# Fitting a Minibinder to a YbhB/YbcL Family Protein

A protein surface that mixes hydrophobic and charged groups poses a double problem: a partner must cover the nonpolar patches while compensating any polar groups it strips of water. The site on this target, a YbhB/YbcL family Raf kinase inhibitor-like protein, was such a surface, built mostly from loops and carrying aromatic rings beside acidic and basic side chains.

Target sequence: MIIKSSSFEDKGPIPSKYTCDGENISPELSWSGFPEGTKSFALIAEDPDAPAGTWVHWILYDIPVNVTALPEGVPDDEVLSNGARQGLSDFKDIGYGGPCPPRGVHRYFFKLYALDEKLGLKSGLSKKSLLDKIKGHVIAEAEIHGTYSRR

Starting sequence of the 65-residue helical minibinder: RLYSREDFMRKLIEDMERVEKVIKSKKLKKSFRRLFNKVKNGEELTEDEYNVLMYIYYAYEPYLQ

All structures and outcomes described here were computed, and none was checked by experiment. Each round applied one or more swaps to the baseline, the best design up to that point. Swaps always refer to the binder, and target residues are identified as such.

## The loop and helix 2

Round 1 combined S25→E/K27→S/D48→N. In the starting design, loop residue S25 touched target C20 and hydrogen-bonded to target N24. K27, on helix 2, met the target through a salt bridge to D76, packing against D93 and a hydrogen bond to the Y96 backbone, while D48, on helix 3, paired with target K92. The combination was predicted to be severely damaging. No reliable binding geometry emerged, perhaps because both salt bridges were removed, although no single swap could be blamed.

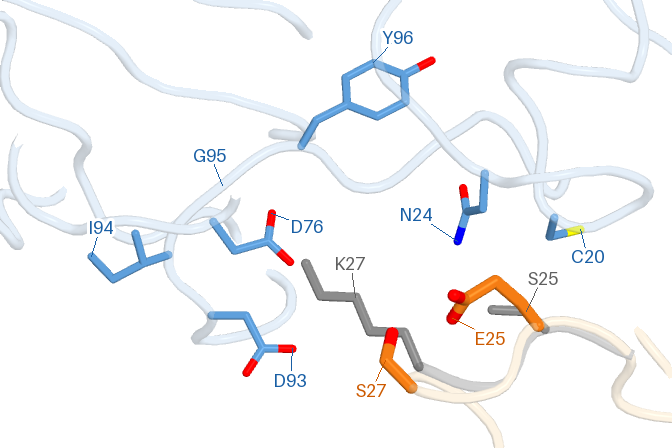
K27→S and S25→E overlaid on the baseline pose near target C20, N24, D76, D93 and Y96, with old side chains gray, new ones orange and target residues blue. Throughout, dashed lines are the polar contacts of just the one model drawn; the description keeps to bonds found in a majority of the models.

Round 2 tried L28→F, at a helix 2 leucine resting against target F91. The variant came out behind in the prediction. The phenylalanine reached target C20 and C100 as well as F91, and other contacts formed, but binder K27 lost its packing on target D93. The larger ring may have disturbed its neighbours' fit.

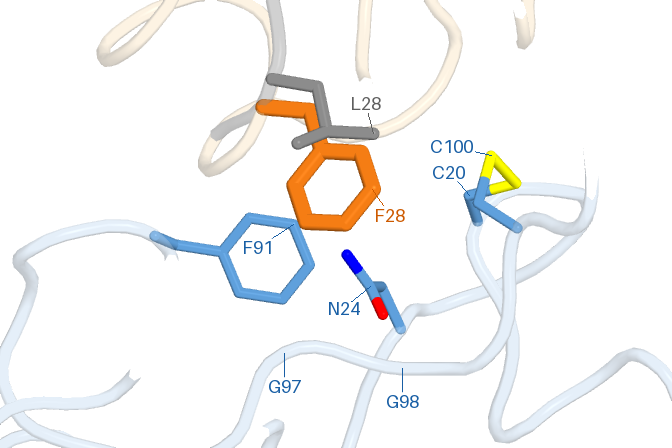
L28→F beside target C20, F91 and C100.

## The far end of helix 3

In round 3, Y58→P replaced a tyrosine that only grazed target P102. The modelled interaction became much weaker. Proline still grazed that residue, and helix 2 gained polar contacts with target D93, but binder K27 and A59 lost their packing on target D93 and C100, respectively. Lacking a backbone amide hydrogen, proline probably distorted the helix.

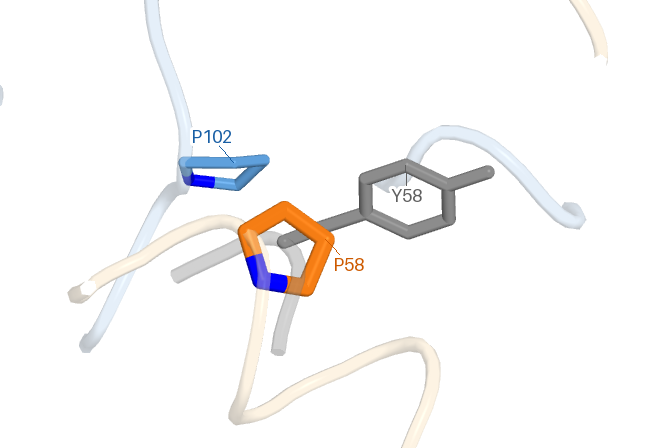
Y58→P next to target P102.

Round 4 introduced R1→K/D48→N/A59→I. R1 had no lasting target contact, D48 paired with target K92, and A59 lay against target C100 while its backbone hydrogen-bonded to target R150. The set was computed to be highly unfavorable, and the binder could not be placed with confidence. Either the lost charge at position 48 or crowding at position 59 could have been responsible.

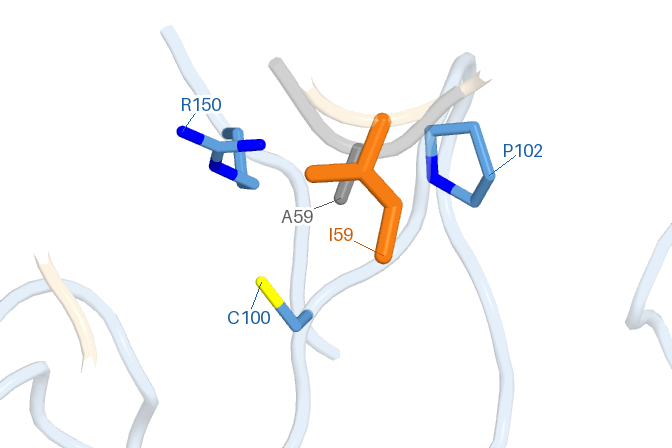
A59→I among target C100, P102 and R150.

## Along the target's polar loops

Round 5 made the single swap S25→V, at the serine that touched target C20 and hydrogen-bonded to target N24. It was predicted to stabilize the complex and entered the baseline. Valine gave up the hydrogen bond but packed against both residues. An exposed hydrogen bond competes with water, so a compact nonpolar contact may have been worth more.

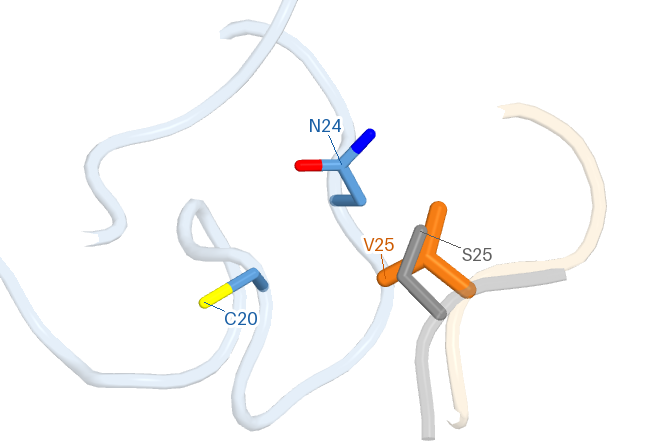
S25→V with target C20 and N24.

Round 6 paired K11→R/S31→K. K11, on helix 1, had no steady partner on the target, and S31, on helix 2, only brushed target D93. The pair came out ahead in the prediction, and both swaps were carried forward. K31 formed a salt bridge with target D93 and hydrogen bonds to the backbone of target F91 and K92, while binder V52 gained contact with target W55. Since R11 stayed out of the interface, the reach and charge of K31 offered the likelier explanation, though this round did not separate the swaps.

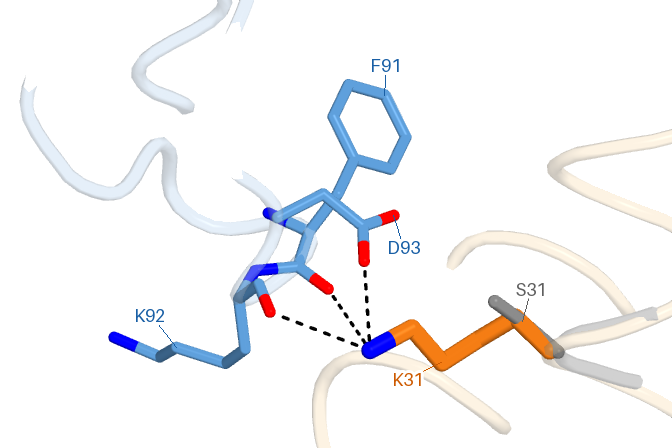
S31→K beside target F91, K92 and D93.

## The hydrophobic centre and its surroundings

Round 7 applied V52→D/Y60→W to helix 3, where V52 lay against target W55 and F91, and Y60 against target C100. These swaps were predicted to destabilize the complex greatly. No dependable bound structure was obtained. Burying a carboxylate against aromatic rings would be costly, but the bulky tryptophan might also have interfered.

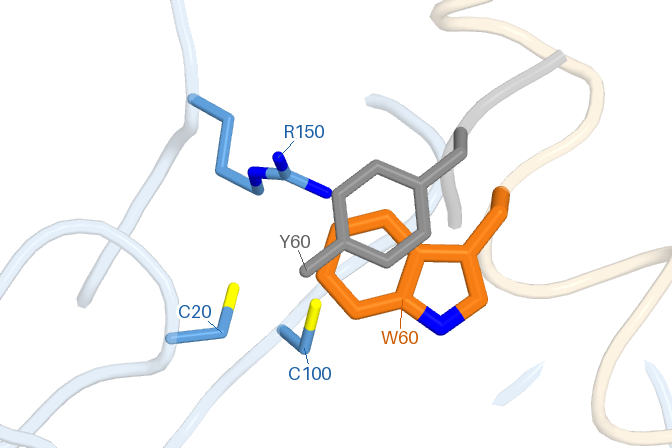
Y60→W near target C20, C100 and R150.

In round 8 the swaps were R1→Y/K27→Q. R1 lacked a steady contact, whereas K27 paired with target D76, touched target D93 and by now hydrogen-bonded to the backbone of target I94. The modelled interaction weakened. Y1 settled against target P51 and P102, but Q27 kept no lasting contact, which suggested that the added packing could not repay the loss of the lysine's interactions.

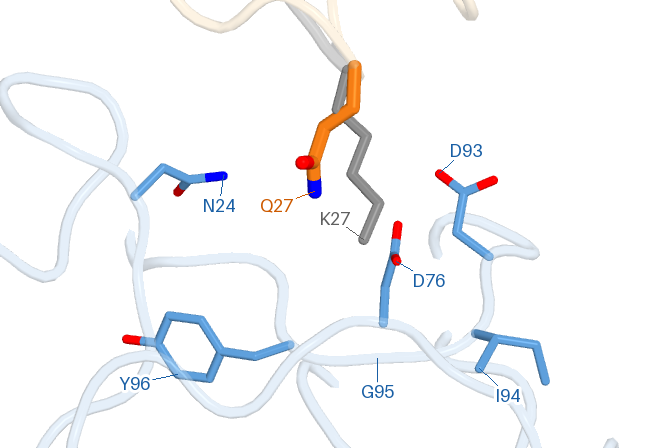
K27→Q with target D76, D93, I94 and their neighbours.

Round 9 reversed the charge of the unengaged N-terminal side chain with R1→D. The swap was predicted to be tolerated, with no real gain, so the baseline kept R1. Aspartate found no stable partner either, which probably explained the indifference.

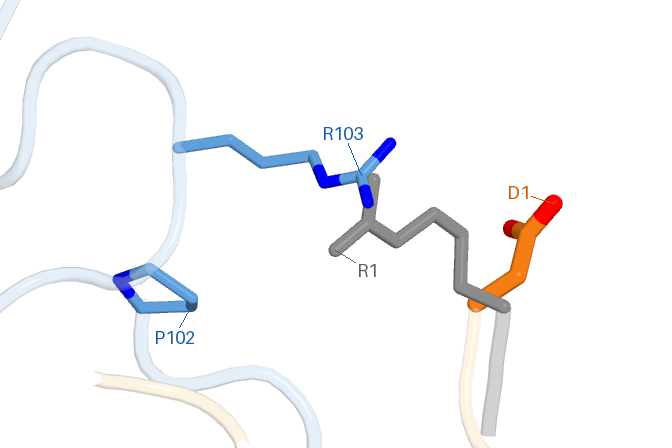
R1→D in the vicinity of target P102 and R103.

## Around target F91

Round 10 tested K31→N, at the lysine that engaged target D93 and the backbone of target F91 and K92. The change was computed to be unfavorable. Asparagine retained only the hydrogen bond to target F91, and binder L2 lost contact with target A52. A short, neutral amide apparently could not stand in for a long, charged side chain.

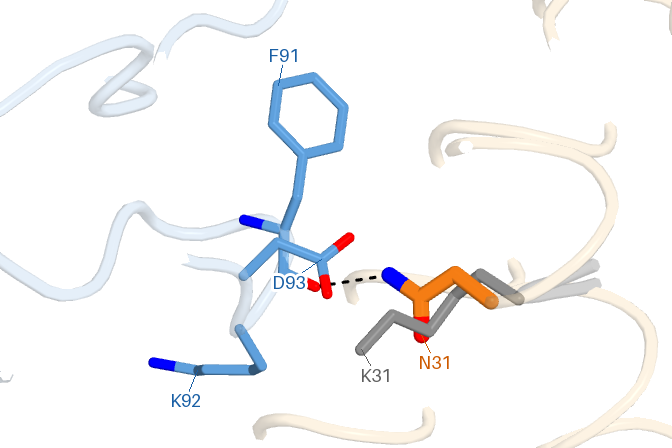
K31→N alongside target F91, K92 and D93.

Round 11, Y55→F, removed the hydroxyl from a helix 3 tyrosine nestled against target W55, F91 and C100. The prediction was essentially unchanged, and tyrosine stayed in the baseline. Phenylalanine kept the same partners, although binder V52 lost touch with target W55. The ring therefore seemed to matter more than its hydroxyl.

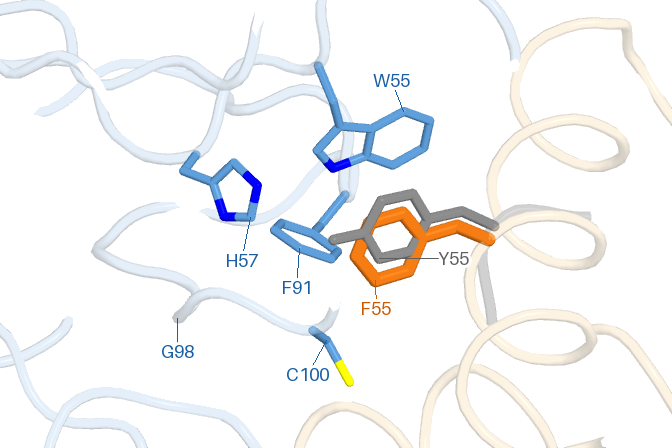
Binder Y55→F among target W55, H57, F91 and C100.

Round 12 returned to the lysine spanning target F91, K92 and D93 with K31→R. This variant fell behind the baseline in the prediction. Arginine preserved the salt bridge and the hydrogen bond to target K92 but missed the backbone of target F91, and binder V52 parted from target W55. Positive charge alone appeared insufficient, and lysine's compact ammonium group may have fitted the loop better than a flat guanidinium.

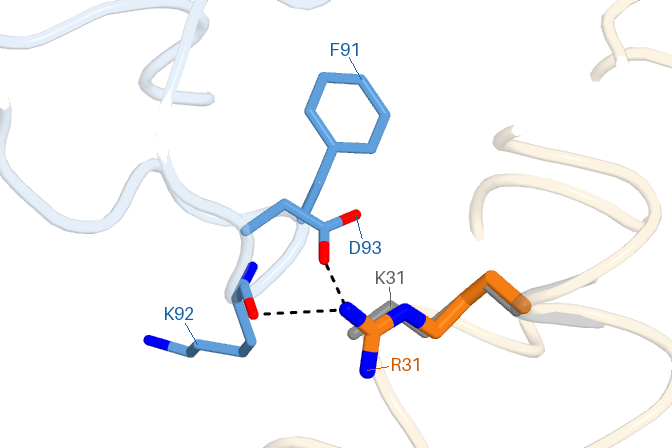
K31→R facing target F91, K92 and D93.

## Helix 3 and the binder's loops

Round 13 combined V25→M/D48→S/Y63→F. V25 touched target C20 and N24, D48 paired with target K92, and Y63, in the C-terminal loop, lay along target R150 and R151. Together they were predicted to be very damaging. M25 kept the valine's partners, S48 touched target K92 without a salt bridge, and F63 retained only target R150. Binder K27 also lost its hydrogen bond to target I94. The missing ion pair was a plausible cause, but it was not tested alone.

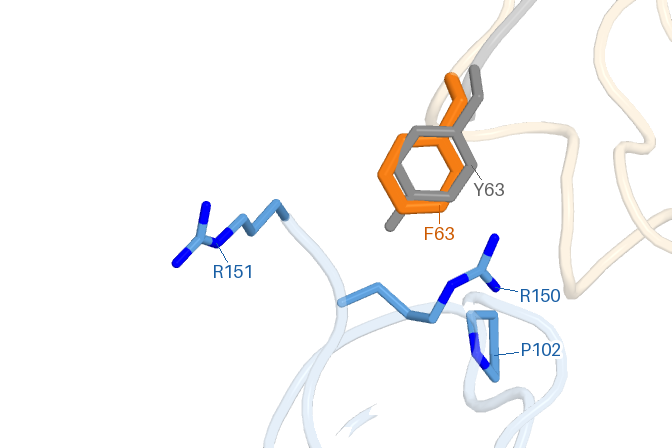
Y63→F near target P102, R150 and R151.

In round 14, V52→M lengthened the side chain resting on target W55 and F91. The modelled interaction grew far weaker. Methionine touched the same rings, and binder Y63 gained a hydrogen bond to the backbone of target R150. However, binder L2 lost target A52, and binder K27 lost target D93 and I94. The extra bulk may have shifted the binder enough to loosen distant contacts.

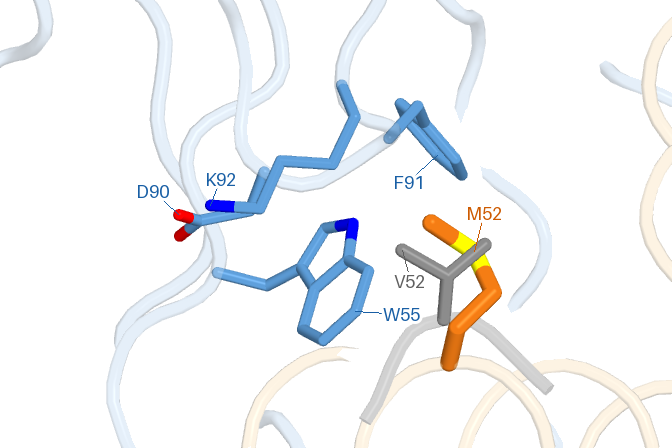
V52→M beside target W55, D90, F91 and K92.

Round 15 made Y55→M/Y58→K, replacing one tyrosine set against target W55, F91 and C100 and another that skimmed target P102. The design finished far behind in the prediction. M55 no longer touched target C100, and K58 remained marginal. Binder L2 lost target P51 and A52, and binder V52 lost target W55. A flexible chain probably filled the central space less well than a ring, though K58 may have contributed.

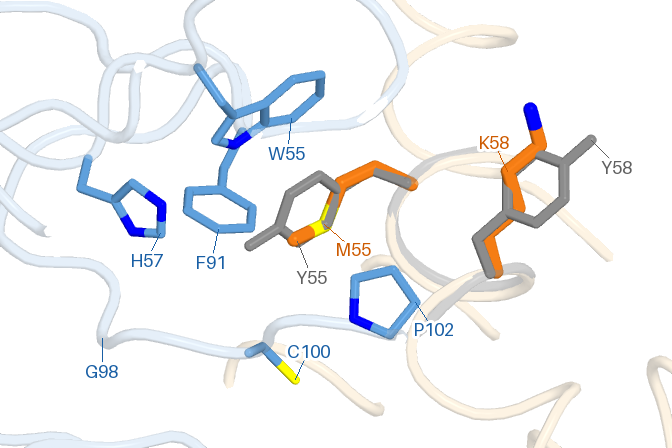
Binder Y55→M and Y58→K with target W55, F91, C100 and P102.

Round 16 used V25→K/Y55→M, altering both the loop contact with target C20 and N24 and the ring against target W55, F91 and C100. The pair was computed to be strongly unfavorable and yielded no trustworthy bound arrangement. This added to the suspicion about methionine at position 55, but a charge at position 25 could also have been costly.

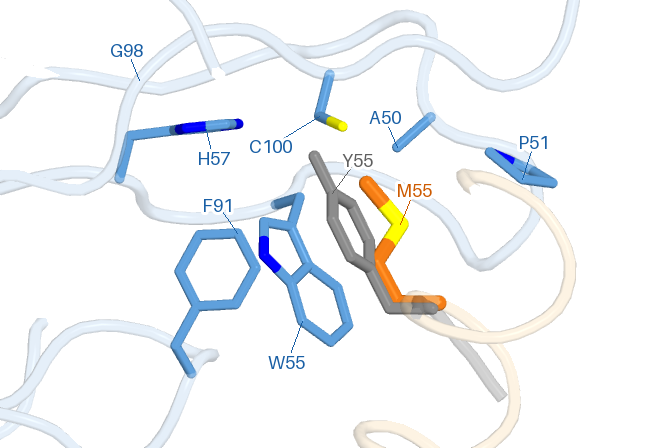
Binder Y55→M amid target P51, W55, H57, F91 and C100.

Round 17, V52→Y/Y55→K, changed both helix 3 residues that shared target W55 and F91. A large destabilization was predicted, and the binder's position was left uncertain. Tyrosine may have been too large for the valine's space, while lysine would have brought a charge into a nonpolar patch.

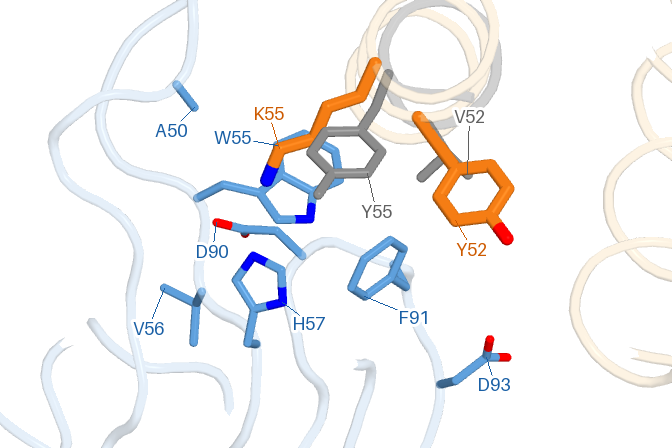
Binder V52→Y and Y55→K overlaid on the baseline pose near target W55, H57, D90 and F91.

Round 18 introduced E14→R/F36→K/Y63→F. Neither E14 on helix 1 nor F36 on helix 2 had a persistent target contact, while Y63 touched target R150 and R151. The set was predicted to be advantageous and became the baseline. R14 and K36 remained outside the interface, and F63 touched only target R150, so the contacts did not explain the gain. The result did suggest that round 13 had suffered mainly from its other swaps.

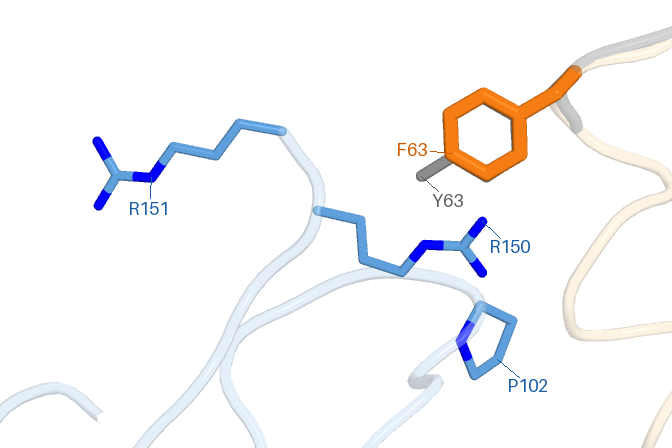
Y63→F with target P102, R150 and R151.

## The interface as a whole

The best design was that of round 18, which carried K11→R/E14→R/S25→V/S31→K/F36→K/Y63→F. It came out far ahead of the start in the prediction, with a confidently modelled interface.

Final sequence: RLYSREDFMRRLIRDMERVEKVIKVKKLKKKFRRLKNKVKNGEELTEDEYNVLMYIYYAYEPFLQ

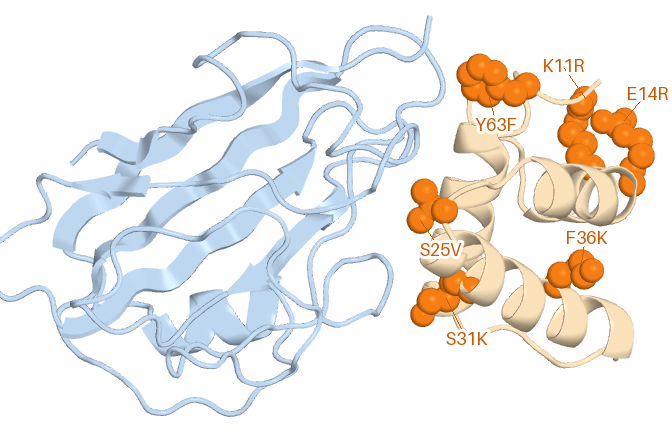
The final complex, with the target pale blue, the binder pale orange and side chains that differ from the start as orange spheres.

The predictions favored a closely fitted hydrophobic centre over target W55, F91 and C100. On the binder, this meant leucine at 28, a compact valine at 52 and an aromatic ring at 55, either tyrosine or phenylalanine. Valine at 25 extended the packing to target C20 and N24, while binder A59, Y60 and F63 covered the region around target C100 and R150.

Around that centre, the predictions favored complementary charges: binder K31 for target D93 and the adjacent backbone, K27 for target D76, and D48 for target K92. Support was firmest for K31, since the other two were changed only in combination.

The swaps to avoid, according to the predictions, were bulkier residues at 28 or 52, asparagine or arginine at 31, and proline at 58. Combined swaps also argued against a charge at 52 or 55 and against giving up the ring at 55.